Designing a minibinder against a UPF0235 protein

The starting design is a minibinder of 63 residues in three helices. Its second and third helices lie against a loop near the C-terminus of the target, UPF0235 protein SAMN05421783_105144 from Chromatiaceae. All structures and binding outcomes here come from computation, not measurement.

Target sequence: MELTLRVKPRAPKDAFIGPDGDHYRVAIKAPPVEGKGNMALRKFIADAFGVAPSKVSVIGGEQSRYKRLRIQAPRSFPIPVKPRSQ

Starting binder sequence: MTYKEMLAYLSPSNRAKMIRARARYDRIIKEKGEPSLEEMLEYQRTYLYYQDLALKAEKAAQQ

Folding the sequences together gives this model.
Amino acid sequence: MELTLRVKPRAPKDAFIGPDGDHYRVAIKAPPVEGKGNMALRKFIADAFGVAPSKVSVIGGEQSRYKRLRIQAPRSFPIPVKPRSQ
Amino acid sequence: MTYKEMLAYLSPSNRAKMIRARARYDRIIKEKGEPSLEEMLEYQRTYLYYQDLALKAEKAAQQ
């Protein structure tokens, strides 16, 4: 399963914000420091989809607020997502 | 809505069905490593069905 996200760093809390065109907006508490923002995002997404962080990878836009993530075997669906095989 | 919140809004019968569906899915992951695409899509469809029921129940309760 893949997500396309628009990340708002330095937020007061981690939260899903809402759809934004082809992306879904997400707030992340971590500062926009290389590595820390991506790690915090992976943890938030993993918890929300009910998987370990190792099942979440940033597959595009590592240094961009516009990111693509992959989630293996999600157990919960906190936001609308398209199945990979559509 | 979280999984725990969803369960809280479901009827006892629907709650049991959702719990069994997730247990089956978790068993597939544990025993096989990764579910097939068909297994994942079937689980996702079931999850979204019960989530929709829970959301409607939440809305009705809030009037």

Target R75 sits at the center of the interface. Binder D26 forms a salt bridge with its side chain, while binder R22 and Y43 hydrogen-bond to its backbone. Nearby, target F77 is flanked by binder Y43, Q44 and Y47. Each round mutates the parent, meaning the best design so far, and residues belong to the binder unless marked as the target's.

1. In the parent, D26 pairs with target R75, and Y43 hydrogen-bonds to that arginine's backbone while resting against target R75 and F77. What does D26A/Y43F do? Prediction: The pair is disfavored by the calculation. F43 keeps the ring contacts but has no hydroxyl for the hydrogen bond, and A26 makes no lasting contact. Losing polar bonds to target R75 is the likely cost, though the share of each mutation is unknown.

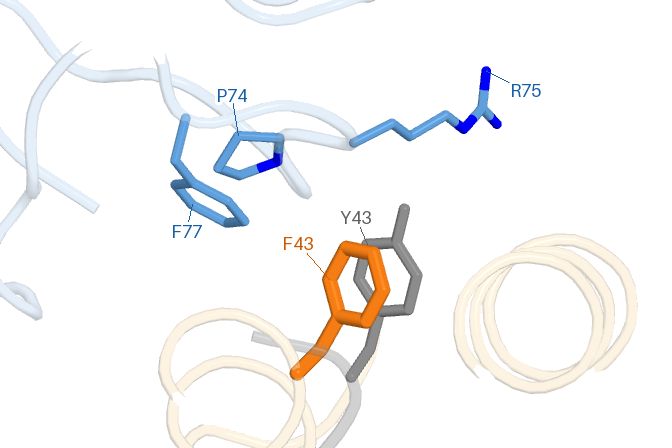
Y43F beside target P74, R75 and F77, with the old side chain in gray, the new one in orange and target residues in blue. These views use one predicted model apiece and draw its polar contacts as dashes; only those that persist from model to model count as bonds in the text.

2. Y25 hydrogen-bonds to the backbone of target P74 and leans on target R75, while Q44 touches target F77 and P83. How does Y25I/Q44W fare? Prediction: It is predicted to bind far more weakly, and no reliable bound arrangement emerges. Isoleucine cannot make the tyrosine's side-chain hydrogen bond, and tryptophan may be too bulky at position 44. Either could be responsible.

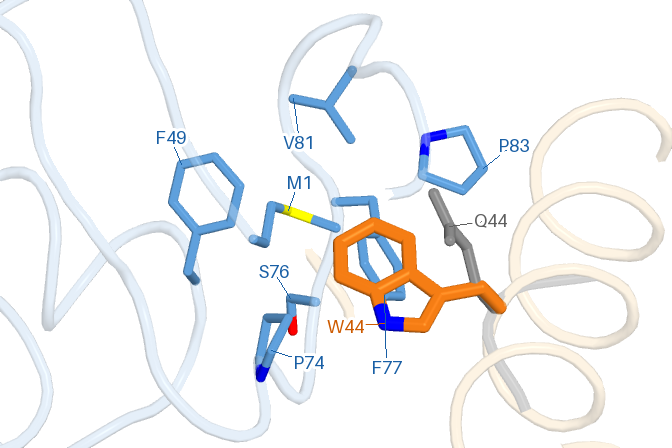
Q44W, with the variant laid onto the parent's pose, near target M1, F77, V81 and P83.

3. R22 lies along target R75 despite their like charges, hydrogen-bonding to its backbone and to target S76. Y47 covers target S76 and F77. What follows from R22Q/Y47V? Prediction: The calculation strongly disfavors it and cannot place the binder with confidence. Both replacements are shorter, so they may fail to reach the middle of the target loop.

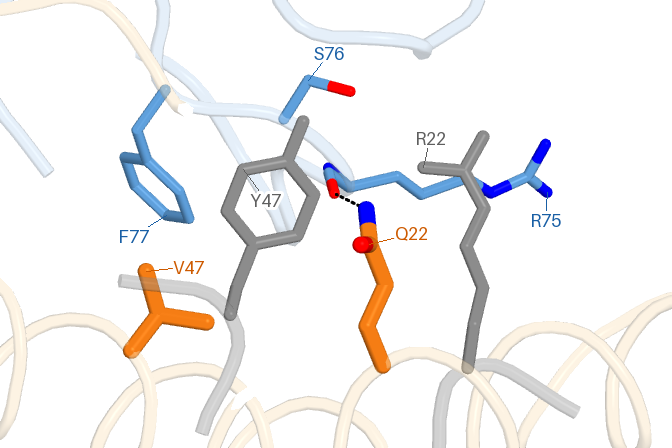
R22Q and Y47V with target R75, S76 and F77.

4. A8, in helix 1, has no regular partner on the target, whereas Y47 meets target S76 and F77. Does A8K/Y47H change the outlook? Prediction: These mutations are predicted to weaken binding. H47 still touches the same residues, though contacts shift elsewhere and Y25 no longer rests on target R75. The smaller, more polar ring may be only a partial substitute for tyrosine, but an effect of K8 cannot be excluded.

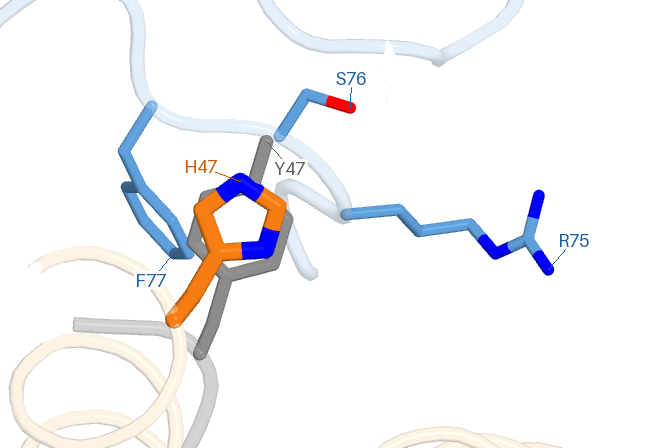
Y47H next to target R75, S76 and F77.

5. L37, early in helix 3, touches target S85, and Y49 makes no sustained target contact. What happens with L37E/Y49H? Prediction: This variant is predicted to bind more tightly and becomes the parent. E37 lies against target P83, M40 moves from target P74 to target M1, and L48 reaches target P80. H49 stays out of the interface. Glutamate may suit this edge of the site better than a greasy leucine, although the mutations are not tested separately.

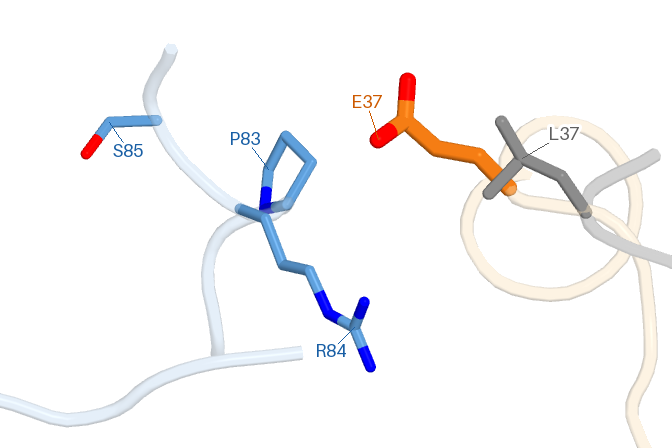
L37E alongside target P83, R84 and S85.

6. Neither S13 in helix 2 nor E38 in helix 3 consistently touches the target. Does S13T/E38A matter? Prediction: The pair is predicted to be harmless but to offer no advantage, so the parent is kept. T13 and A38 also stay clear of the target, which probably explains the tolerance.

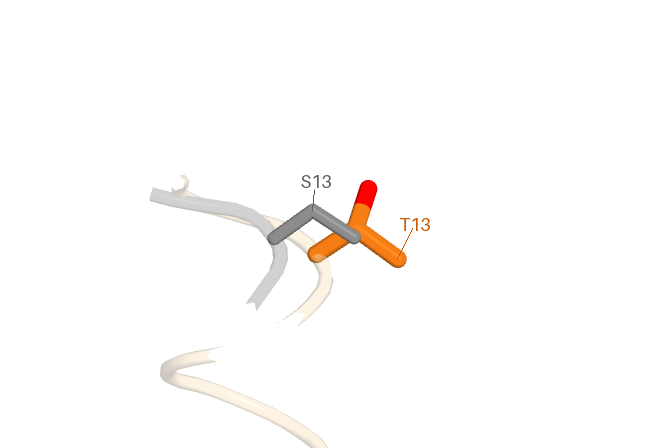
S13T, with no target residue near enough to draw.

7. I29 rests on target A73. In the current parent, Y47 hydrogen-bonds to target S76 as well as touching it and target F77. What is the effect of I29V/Y47R? Prediction: It is predicted to be very harmful, leaving no dependable model of the complex. Arginine replaces an aromatic face with a flexible, positive side chain near target R75, plausibly a poor match. The shorter valine may also loosen the contact with target A73.

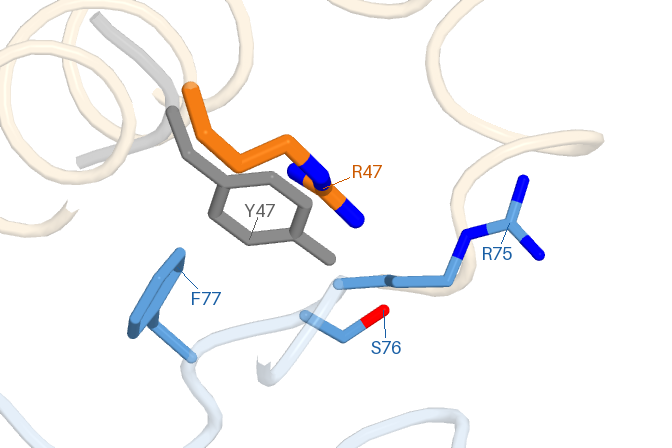
Y47R near target R75, S76 and F77.

8. R22 hydrogen-bonds to target R75 and S76, and Q51 to the backbone of target F77. Where does R22Q/Q51F lead? Prediction: Binding is predicted to weaken greatly, and the binder's position becomes uncertain. The phenylalanine side chain cannot replace the amide's hydrogen bond, and glutamine lacks arginine's reach, so the loop may lose polar anchors on both helices.

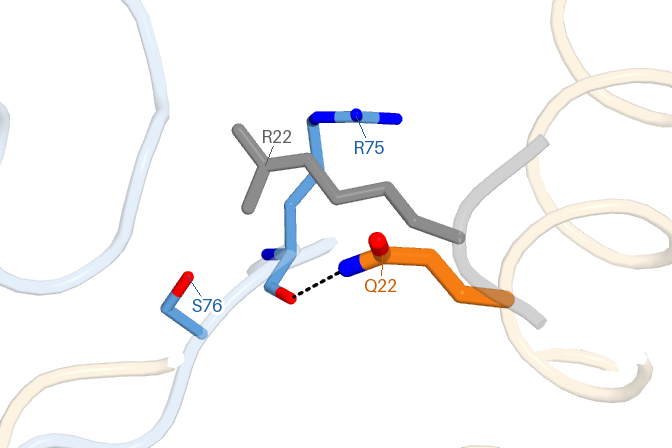
R22Q beside target R75 and S76.

9. Y25 spans target A73, P74 and R75, bonding to the proline's backbone. Q44 now touches target F77 and P80 and hydrogen-bonds to the backbone of target V81. How does Y25W/Q44K compare? Prediction: It is predicted to bind more weakly than the parent. W25 preserves the backbone bond but loses its packing against target P74. K44 retains only target F77, and E37 and L48 come away from target P83 and P80. This suggests that lysine stands in poorly for the amide, though tryptophan may contribute too.

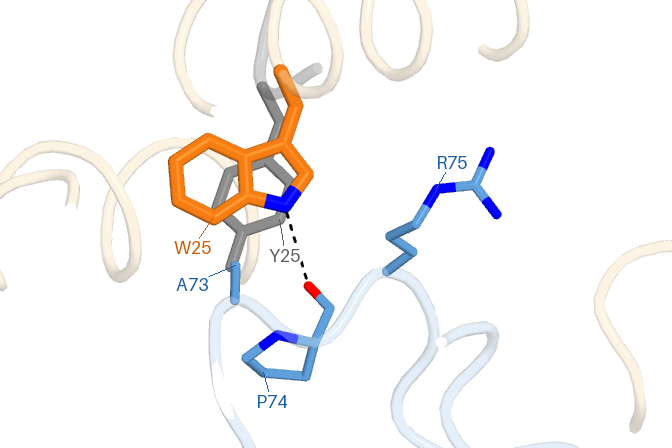
Y25W with target A73, P74 and R75.

10. R22 engages target R75 and S76, while Q44 meets target F77, P80 and V81. What comes of R22E/Q44W? Prediction: The variant is heavily disfavored by the calculation, with no convincing binding mode. Glutamate might seem a natural partner for target R75, but it cannot donate hydrogen bonds as arginine does. Tryptophan at 44, also present in round 2, could equally be crowding the loop.

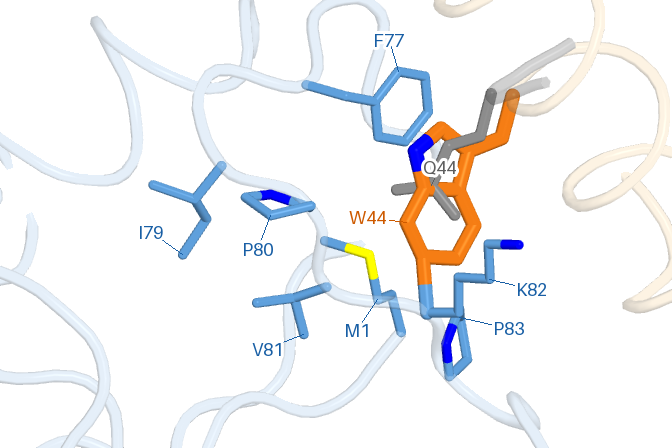
Q44W among target M1, F77, P80, V81 and P83.

11. Y43 bonds to the backbone of target R75 and lies against target R75 and F77. Its neighbor Q44 contacts target F77, P80 and V81. What does Y43Q/Q44N bring? Prediction: The pair is predicted to weaken binding sharply. N44 hydrogen-bonds to the backbone of target I79 and V81, but Q43 keeps only target F77, and both R22 and Y47 lose their bonds to target S76. New hydrogen bonds elsewhere apparently cannot make up for a looser hold on target R75 and S76.

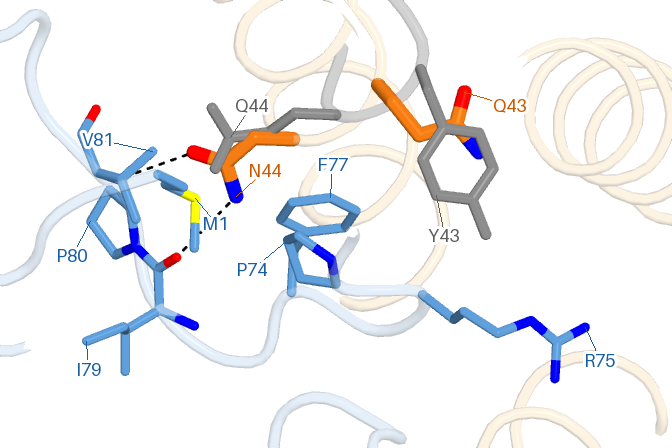
Y43Q and Q44N near target R75, F77, I79 and V81.

12. P35, in the loop before helix 3, sits against target A73, and L48 against target P80. How is P35E/L48F judged? Prediction: Much weaker binding is predicted. E35 only grazes target A73, F48 contacts target F77 instead of P80, and Y47 loses its bond to target S76. These modest changes do not fully explain so large an effect. Proline's rigidity may help to position the two contacting helices.

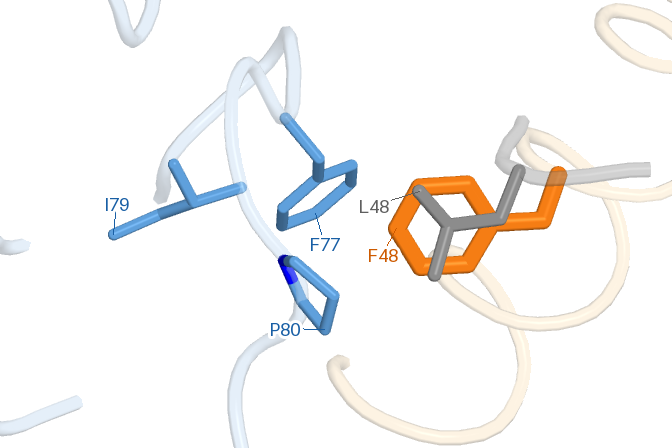
L48F beside target F77, I79 and P80.

13. R22 makes hydrogen bonds to target R75 and S76, and Q44 to target V81. What if both shrink, as in R22A/Q44S? Prediction: The change is predicted to be harmful. A22 loses touch with the target, S44 reaches only target F77, and the backbone bonds made by Y43 and Q51 disappear, suggesting a less well seated loop. The penalty is milder than in the earlier rounds that replace R22, so side-chain length alone is unlikely to explain those results.

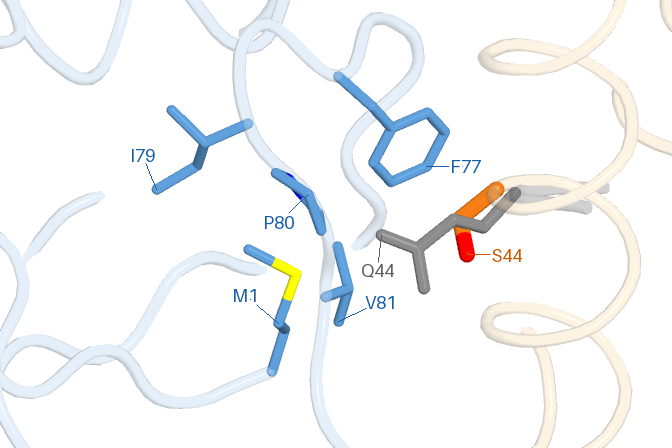
Q44S with target M1, F77, I79, P80 and V81.

14. A60, near the end of helix 3, has no stable target contact, while R22 holds target R75 and S76. What is expected of R22Q/A60K? Prediction: The calculation disfavors it by a wide margin. Q22 merely brushes target R75, and K60 finds no partner. Since position 60 lies outside the interface, this is the clearest sign that the contacts of R22 matter. They do not explain why the alanine variant of round 13 suffers less.

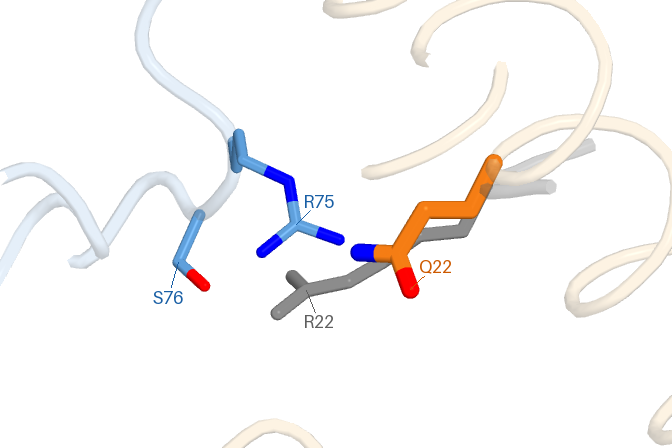
R22Q next to target R75 and S76.

15. M40 touches target M1, and Y47 lies over target S76 and F77, hydrogen-bonding to the serine. How does M40A/Y47I turn out? Prediction: It is predicted to bind much more weakly, with no trustworthy placement on the target. Isoleucine, like valine in round 3, is branched and lacks a flat ring, so hydrophobicity alone seems insufficient at 47. The part played by A40 is unresolved.

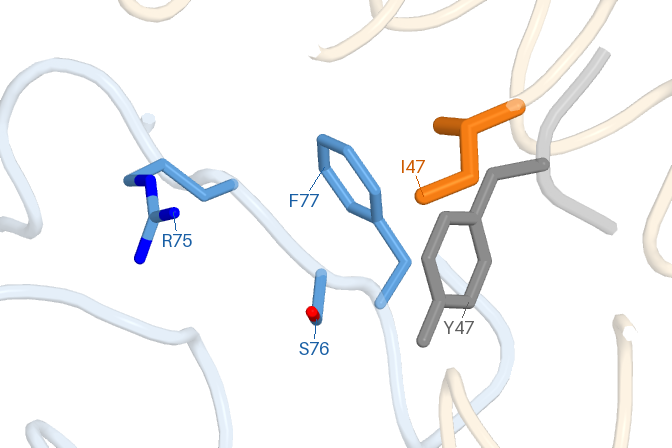
Y47I alongside target R75, S76 and F77.

16. M40 meets target M1 from the early part of helix 3, and E58, far along that helix, makes no persistent contact. What does M40P/E58K do? Prediction: The pair is favored by the calculation and is carried forward in the new parent. P40 still touches target M1, E37 gains a hydrogen bond to that residue's backbone, and E34 now rests on target A73 and bonds to its backbone. Proline often disrupts a helix but is better tolerated near its start, where it may reshape the adjoining loop. K58 could also contribute through overall charge or helix stability.

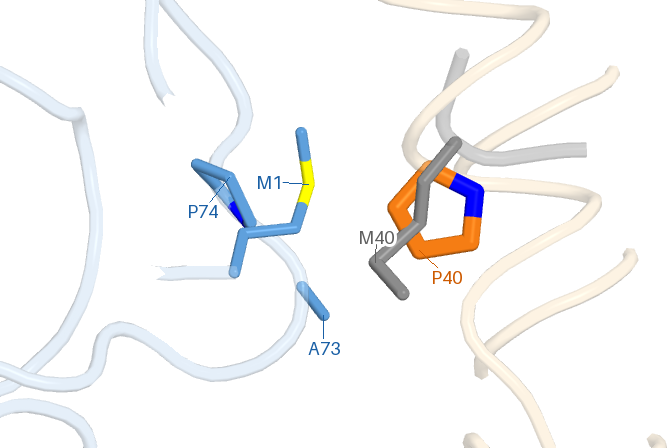
M40P near target M1, A73 and P74.

17. D26 forms the salt bridge with target R75, and Y47 rests on target S76 and F77. How does this parent respond to D26Q/Y47V? Prediction: The mutations are predicted to be severely harmful, and no well-defined complex results. Neutral glutamine cannot form a salt bridge, and valine again removes the ring at 47. Both losses are plausible causes.

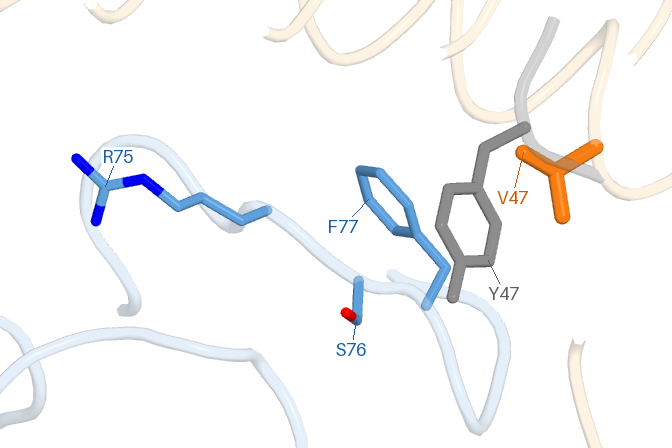
Y47V with target R75, S76 and F77.

18. E37 now touches target M1 and R84 and hydrogen-bonds to the backbone of each, while P40 sits against target M1. What is the result of E37A/P40M? Prediction: It is predicted to weaken binding, so the parent stands. M40 keeps the contact with target M1, but A37 has no steady partner and E34 lets go of target A73. This fits the idea that E37 and P40 organize this end of the interface, without showing which matters more.

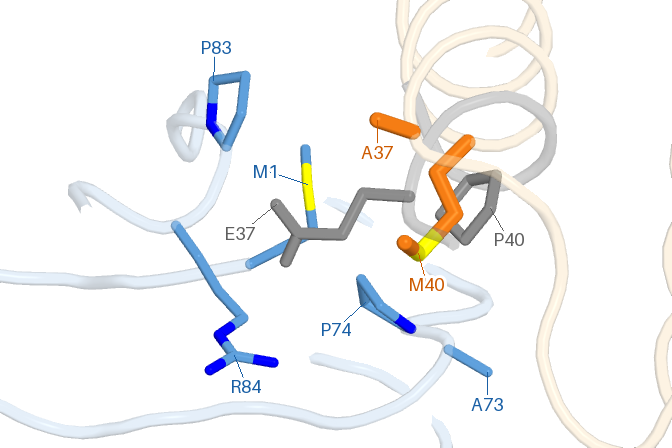
E37A and P40M among target M1, A73, P74, P83 and R84.

The best design overall comes from round 16 and carries L37E/M40P/Y49H/E58K. It is predicted to bind far more tightly than the starting design, and its interface is modelled with confidence.

Final binder sequence: MTYKEMLAYLSPSNRAKMIRARARYDRIIKEKGEPSEEEPLEYQRTYLHYQDLALKAKKAAQQ

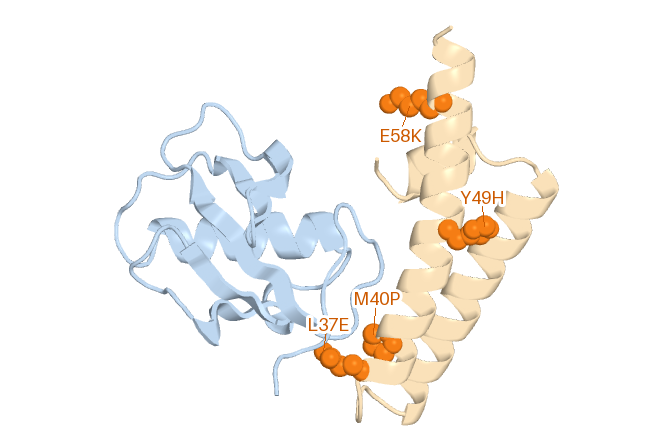
The whole final complex, with the target in pale blue, the binder in pale orange and the side chains that differ from the start as orange spheres.

Against this target, the predictions favor a binder that hydrogen-bonds to the loop's exposed backbone while enclosing target R75 and F77. Around target R75, that means arginine at binder position 22, an acidic side chain at 26, and tyrosines at 25 and 43, which each offer a ring for packing and a hydroxyl for bonding. Around target F77, it means tyrosine at 47 and glutamines at 44 and 51, whose amides reach the backbone of target V81 and F77 respectively.

At the edges, the favored design keeps I29 and P35 against target A73, L41 against target M1 and P83, and L48 against target P80. The predicted gains come with glutamate at 37 and proline at 40, in a design where E34 and E37 bond to the backbone of target A73, M1 and R84. H49 and K58 accompany those gains without steady target contacts, and their roles are unknown.

Because the mutations come in pairs, the lesson for any one position is an inference. With that caution, the predictions argue against replacing R22, even to relieve its like-charge contact, and against giving up the tyrosine at 47, especially for a nonaromatic residue. They also disfavor designs that put a bulky or positive side chain at 44, remove the proline at 35, or strip the polar groups that hold target R75.